Student: The target is a heavy-metal-associated domain-containing protein from Neglectibacter, possibly just one domain of it: MFGKKDRQEIKIGINGMHCEMCSARMQKAFLDAKGVLKAEVSLSDKCADIVYDAGKISAKDLKNIVTETGYEPV

The starting nanobody, numbered sequentially along its chain, is: QVKLEESGGGLVQAGGSLRLSCAASERPSNLYAMAWFRQAPGAEREFVAVIDWITDIAYYADSVKGRFTISRDNAKVTVYLQMNNLKREDTAVYFCAVATSPEAGFRPEDYDYWGQGTQVTVSS

All structures and binding effects here are computed rather than measured.

How does G105E affect binding to the target?

Tutor: Predicted binding suffers greatly, and no reliable pose emerges. Gly105, in the binder's CDR3, only grazes the target's Cys19 and Met21. Glutamate probably needs more room than this spot offers, and brings a charge near the target's Glu20.

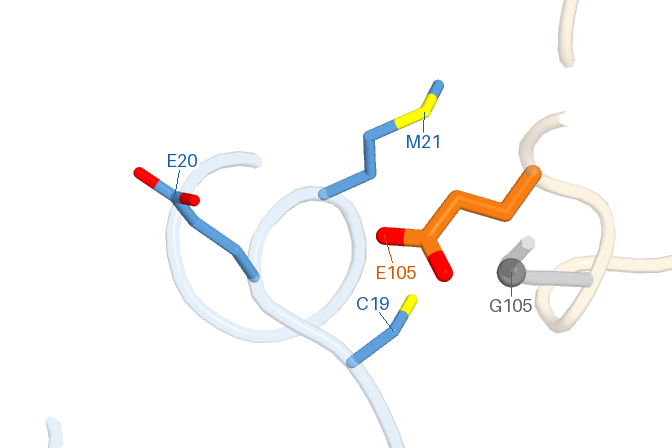
G105E near the target's Cys19, Glu20 and Met21, with the old side chain gray, the new one orange and target residues blue. Throughout, dashed lines are the polar contacts of just the one model drawn; only those that persist from model to model count as bonds in the text.

Student: Does P102L make the binder stick better?

Tutor: No, it is predicted to bind far worse, with no dependable placement. CDR3's Pro102 rests against the target's Gly70 and Tyr71, while its backbone hydrogen-bonds to Arg25 and Tyr71. Leucine may be too bulky to allow that close approach.

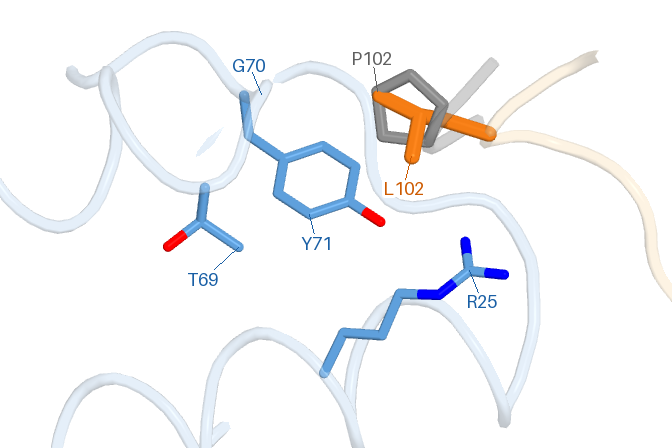
P102L with the target's Arg25, Gly70 and Tyr71.

Student: Does Y32Q make the association less stable?

Tutor: Yes, far less stable in the prediction, and the pose becomes uncertain. Tyr32, in CDR1, lies against the target's Arg25. Arginine has a hydrocarbon stem as well as a charged tip, and polar glutamine may cover it poorly.

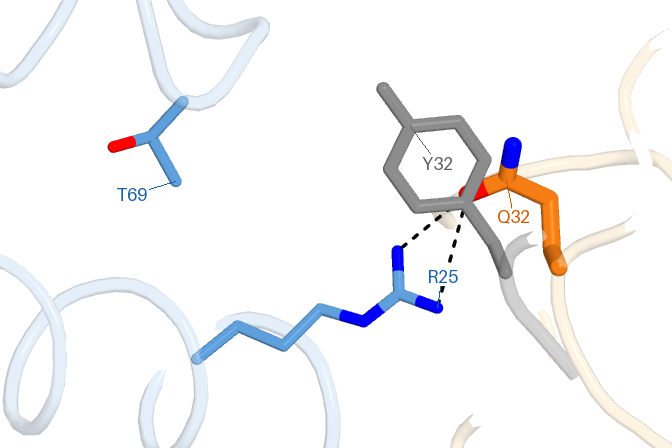
Y32Q with the target's Arg25 and Thr69.

Student: What is the effect of E103Q?

Tutor: Predicted binding is essentially unaltered, so Glu103 stays. This CDR3 residue touches the target's Gly16 and His18 and hydrogen-bonds to His18. Glutamine still contacts His18 but bonds to Gly16's backbone instead, suggesting that the charge is dispensable.

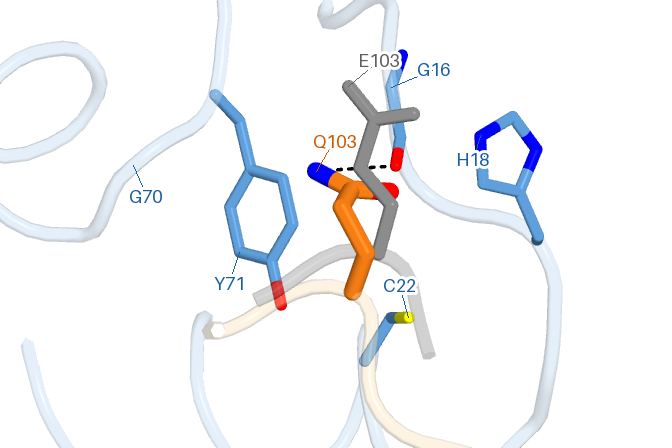
E103Q with the target's Gly16, His18 and Tyr71.

Student: Does Y32D improve binding?

Tutor: No, predicted binding is much worse, without a credible pose. Aspartate could in principle pair with the target's Arg25, but the binder's Asp52 already does, and tyrosine's packing surface is sacrificed.

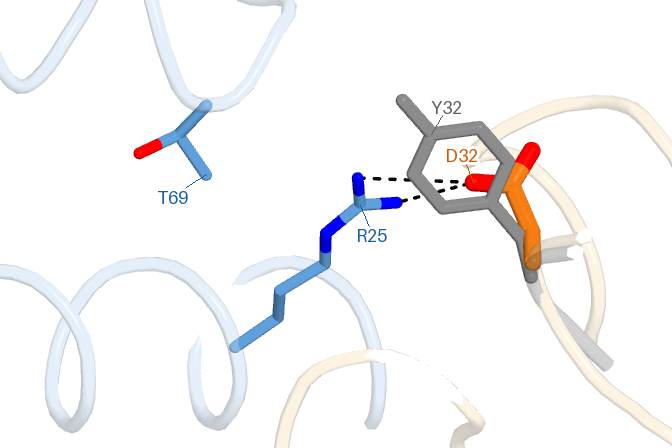
Y32D with the target's Arg25 and Thr69.

Student: Does V50W destabilise the complex?

Tutor: Yes, the modelled association is far less stable and has no trustworthy geometry. Val50, in CDR2, sits against the target's Met21. Tryptophan is also hydrophobic, but probably fills space that methionine needs.

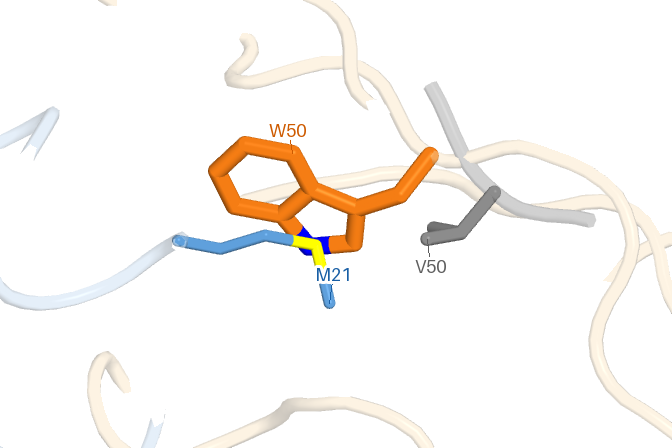
V50W with the target's Met21.

Student: How would you characterise Y32W?

Tutor: Predicted binding suffers. Like tyrosine, tryptophan lies against the target's Arg25, but the binder's Ile54 loses its own contact with that arginine. The larger ring may disturb the fit around it.

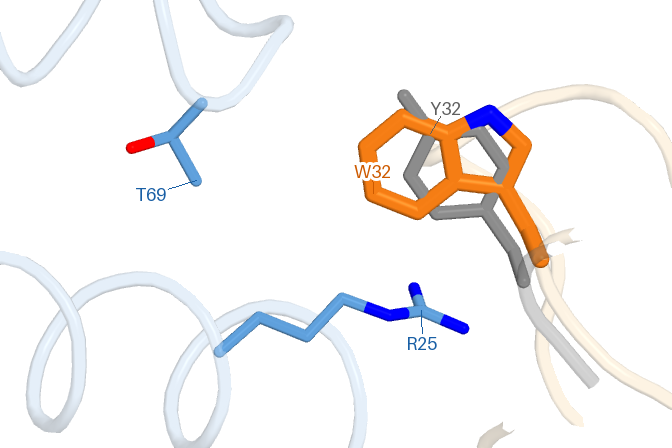
Y32W with the target's Arg25 and Thr69.

Student: Does Y59L give a tighter hold?

Tutor: No, predicted binding is worse. CDR2's Tyr59 covers the target's Glu20 and Met21. Leucine keeps those contacts and adds Ala24, but the pose shifts. The binder's Ile57 now meets Met21, Ala24 and Arg25, while its Ile54 leaves Arg25 and its Thr55 leaves Arg25 and Lys28. The new contacts apparently fail to compensate.

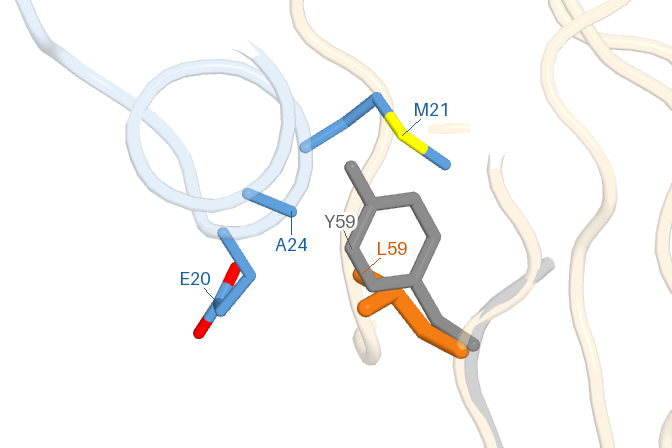
Y59L with the target's Glu20, Met21 and Ala24, the old binder laid onto the new pose.

Student: Is the association less stable with Y59R?

Tutor: Yes, it is predicted to be much less stable, with no convincing pose. Arginine might seem a partner for the target's Glu20, but a flexible, charged side chain is probably a poor replacement for a ring over Met21.

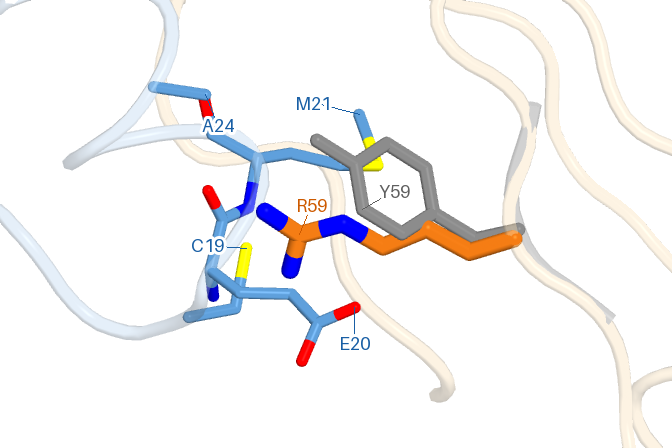
Y59R with the target's Glu20, Met21 and Ala24, the variant laid onto the earlier design's pose.

Student: What does I54F do to binding?

Tutor: Predicted binding improves, and this variant becomes the working design. Ile54, in CDR2, touches only the target's Arg25, whereas phenylalanine also reaches Lys28 and Ala29 along the helix. Its ring plausibly suits the nonpolar surface formed by alanine and the stems of the basic residues.

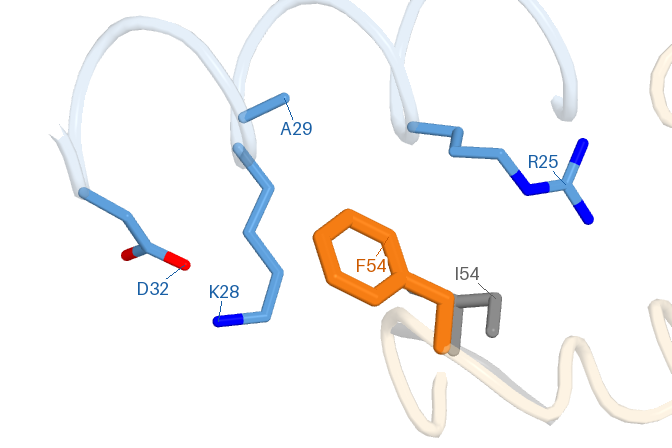
I54F with the target's Arg25, Lys28 and Ala29.

Student: Does F54K make that design stick better?

Tutor: No, predicted binding is far worse, so Phe54 stays. Lysine still touches the target's Arg25 but gives up Lys28 and Ala29. It also brings positive charge beside Arg25 and Lys28, which probably repel it.

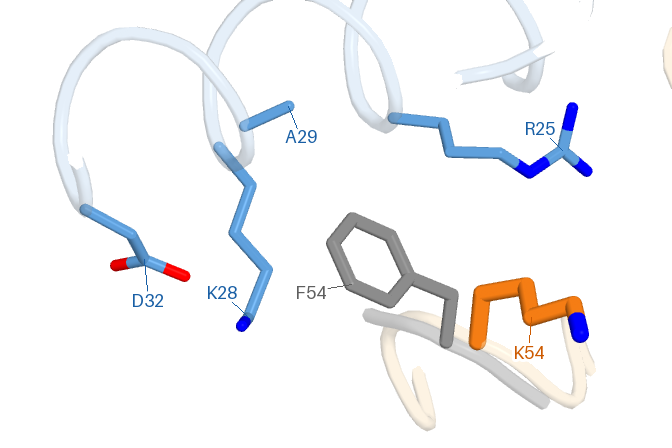
F54K with the target's Arg25, Lys28 and Ala29.

Student: Does P102A loosen the association?

Tutor: No, the modelled association becomes more stable, and Ala102 joins Phe54 in the working design. Alanine preserves proline's packing against the target's Gly70 and Tyr71 and its backbone hydrogen bonds to Arg25 and Tyr71, while the binder's Phe106 loses contact with Met21. These contacts don't explain the gain, though the leucine result also suggests that space is limited.

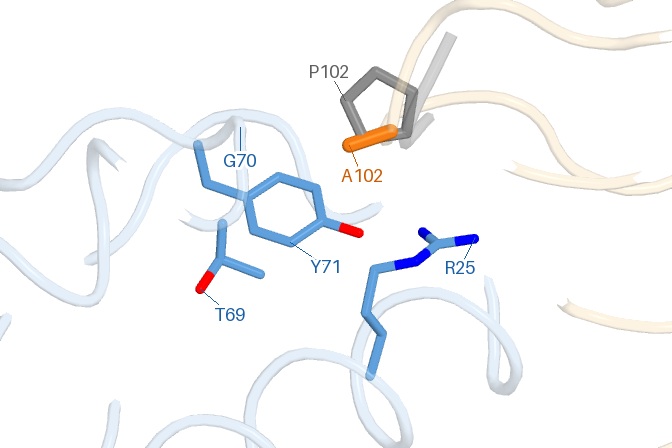
P102A with the target's Arg25, Gly70 and Tyr71.

Student: What effect does A33G have?

Tutor: Predicted binding deteriorates sharply, and the binder cannot be placed reliably. CDR1's Ala33 merely brushes the target's Met21, so direct contact hardly explains this. Removing its methyl group may leave a gap or loosen the backbone.

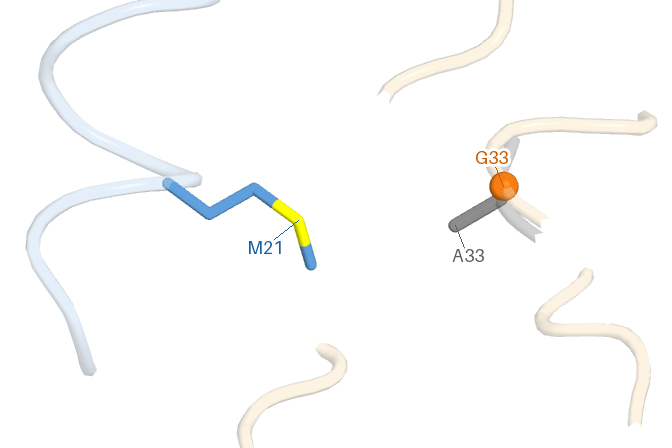
A33G with the target's Met21, the variant laid onto the earlier design's pose.

Student: Does Y59P help the binder hold on?

Tutor: No, predicted binding is much worse, with no settled pose. Proline lacks the aromatic ring that covers the target's Glu20 and Met21, and may also distort the binder's backbone.

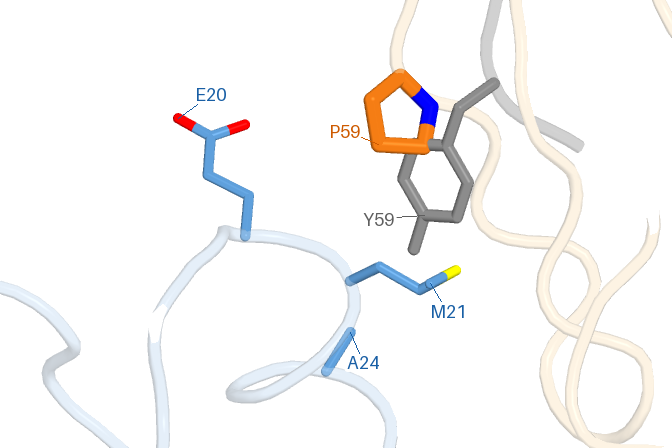
Y59P with the target's Glu20, Met21 and Ala24.

Student: Does Y59F reduce the stability of the complex?

Tutor: Yes, predicted stability falls. Phenylalanine still covers the target's Glu20 and Met21. The binder's Ala33 gains contact with Met21, and its Phe106 with Glu20 and Met21, but its Tyr32 comes away from Arg25. Tyrosine's hydroxyl seems to matter, although the contacts don't show why.

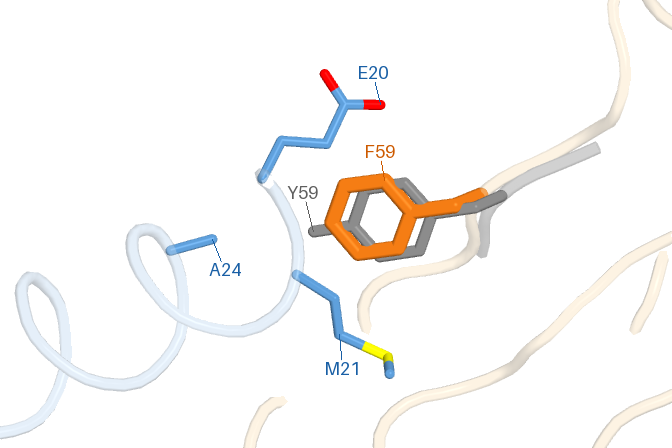
Y59F with the target's Glu20, Met21 and Ala24.

Student: How does A104G affect binding?

Tutor: Predicted binding suffers. CDR3's Ala104 lightly touches the target's Cys19, Met21 and Cys22. Glycine makes a backbone hydrogen bond to Arg25, and the binder's Phe106 gains contact with Glu20 and Met21. However, the binder's Glu103 loses its packing against Gly16 and Tyr71 and its hydrogen bond to His18, perhaps because the more flexible loop rearranges.

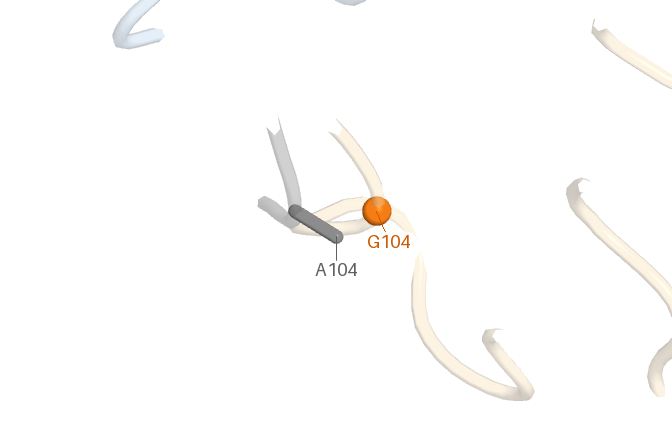
A104G, with no target residue close enough to be drawn.

Student: Does Y32I make the binder stick better?

Tutor: Yes, predicted binding improves, and Ile32 enters the working design. Isoleucine packs against the target's Arg25 as tyrosine does, and its backbone adds a hydrogen bond to that arginine. The binder's Phe106 regains Met21, while its Asp52 loses contact with it. A compact hydrophobic residue may fit best here, although the other substitutions at this position precede Phe54 and Ala102.

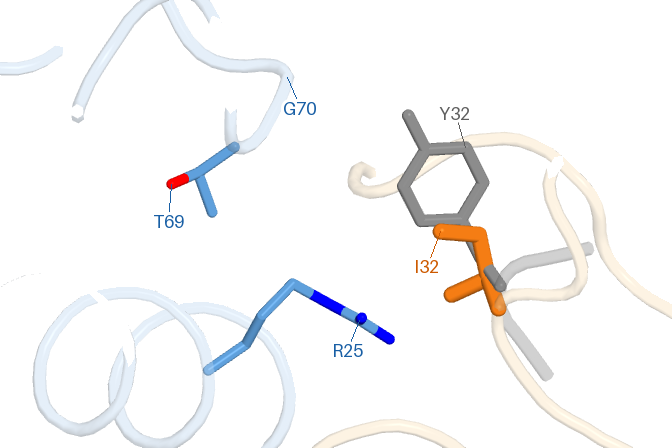
Y32I with the target's Arg25, Thr69 and Gly70.

Student: Does G105L make the association less stable?

Tutor: Yes, far less stable in the prediction, with no reliable pose, so Gly105 stays. Leucine might suit the target's Cys19 and Met21 chemically, yet it fares like glutamate. That points to a lack of room, or a backbone shape requiring glycine, rather than charge alone.

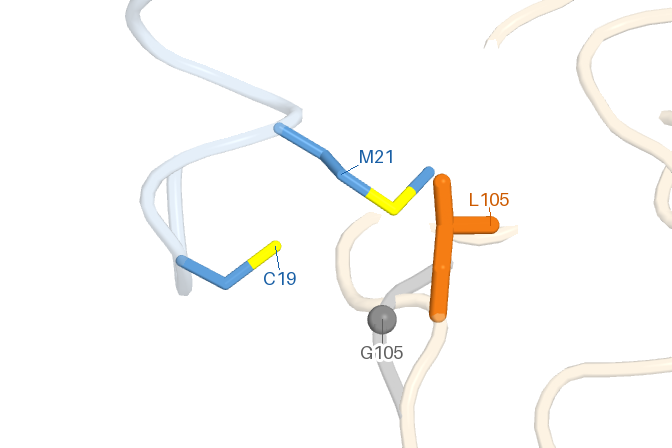
G105L with the target's Cys19 and Met21, the variant laid onto the earlier design's pose.

Student: Which design comes out best overall?

Tutor: The one combining I54F, P102A and Y32I. It is predicted to bind far better than the starting nanobody, with a confidently modelled interface: QVKLEESGGGLVQAGGSLRLSCAASERPSNLIAMAWFRQAPGAEREFVAVIDWFTDIAYYADSVKGRFTISRDNAKVTVYLQMNNLKREDTAVYFCAVATSAEAGFRPEDYDYWGQGTQVTVSS

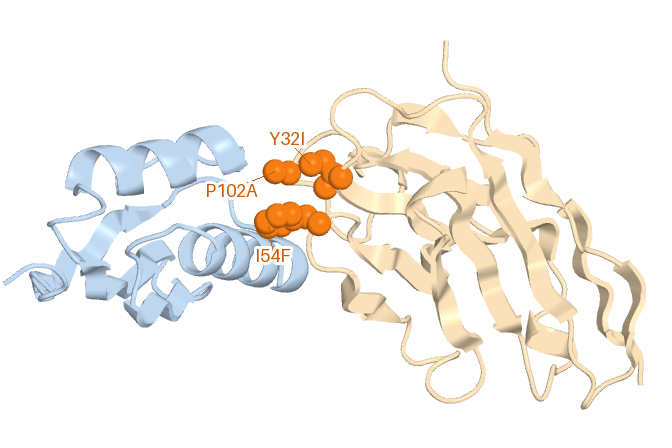
The whole final complex, with the target pale blue, the binder pale orange and the side chains that differ from the start as orange spheres.

Student: What does this target want from a binder?

Tutor: The predictions favor a close fit around the target's helical Arg25 and Met21. At Arg25, the binder offers compact, hydrophobic Ile32, a salt bridge from Asp52, and packing from Thr55 and aromatic Phe54, whose ring extends to Lys28 and Ala29. Around Met21, it offers Val50, Tyr59 and Phe106, with tyrosine preferred to every alternative tried at 59. Asp52, Thr55 and Phe106 are never varied, so their importance is inferred from contacts alone.

Against the target's loops, the predictions favor small Ala102 beside Gly70 and Tyr71, and a hydrogen-bonding glutamate or glutamine at binder position 103 near Gly16 and His18. They also favor keeping the binder's Ala33, Ala104 and Gly105, however light their contacts. In the binder, they argue against extra bulk at 50, 102 or 105, glutamine, aspartate or tryptophan at 32, positive charge at 54 or 59, and glycine at 33 or 104.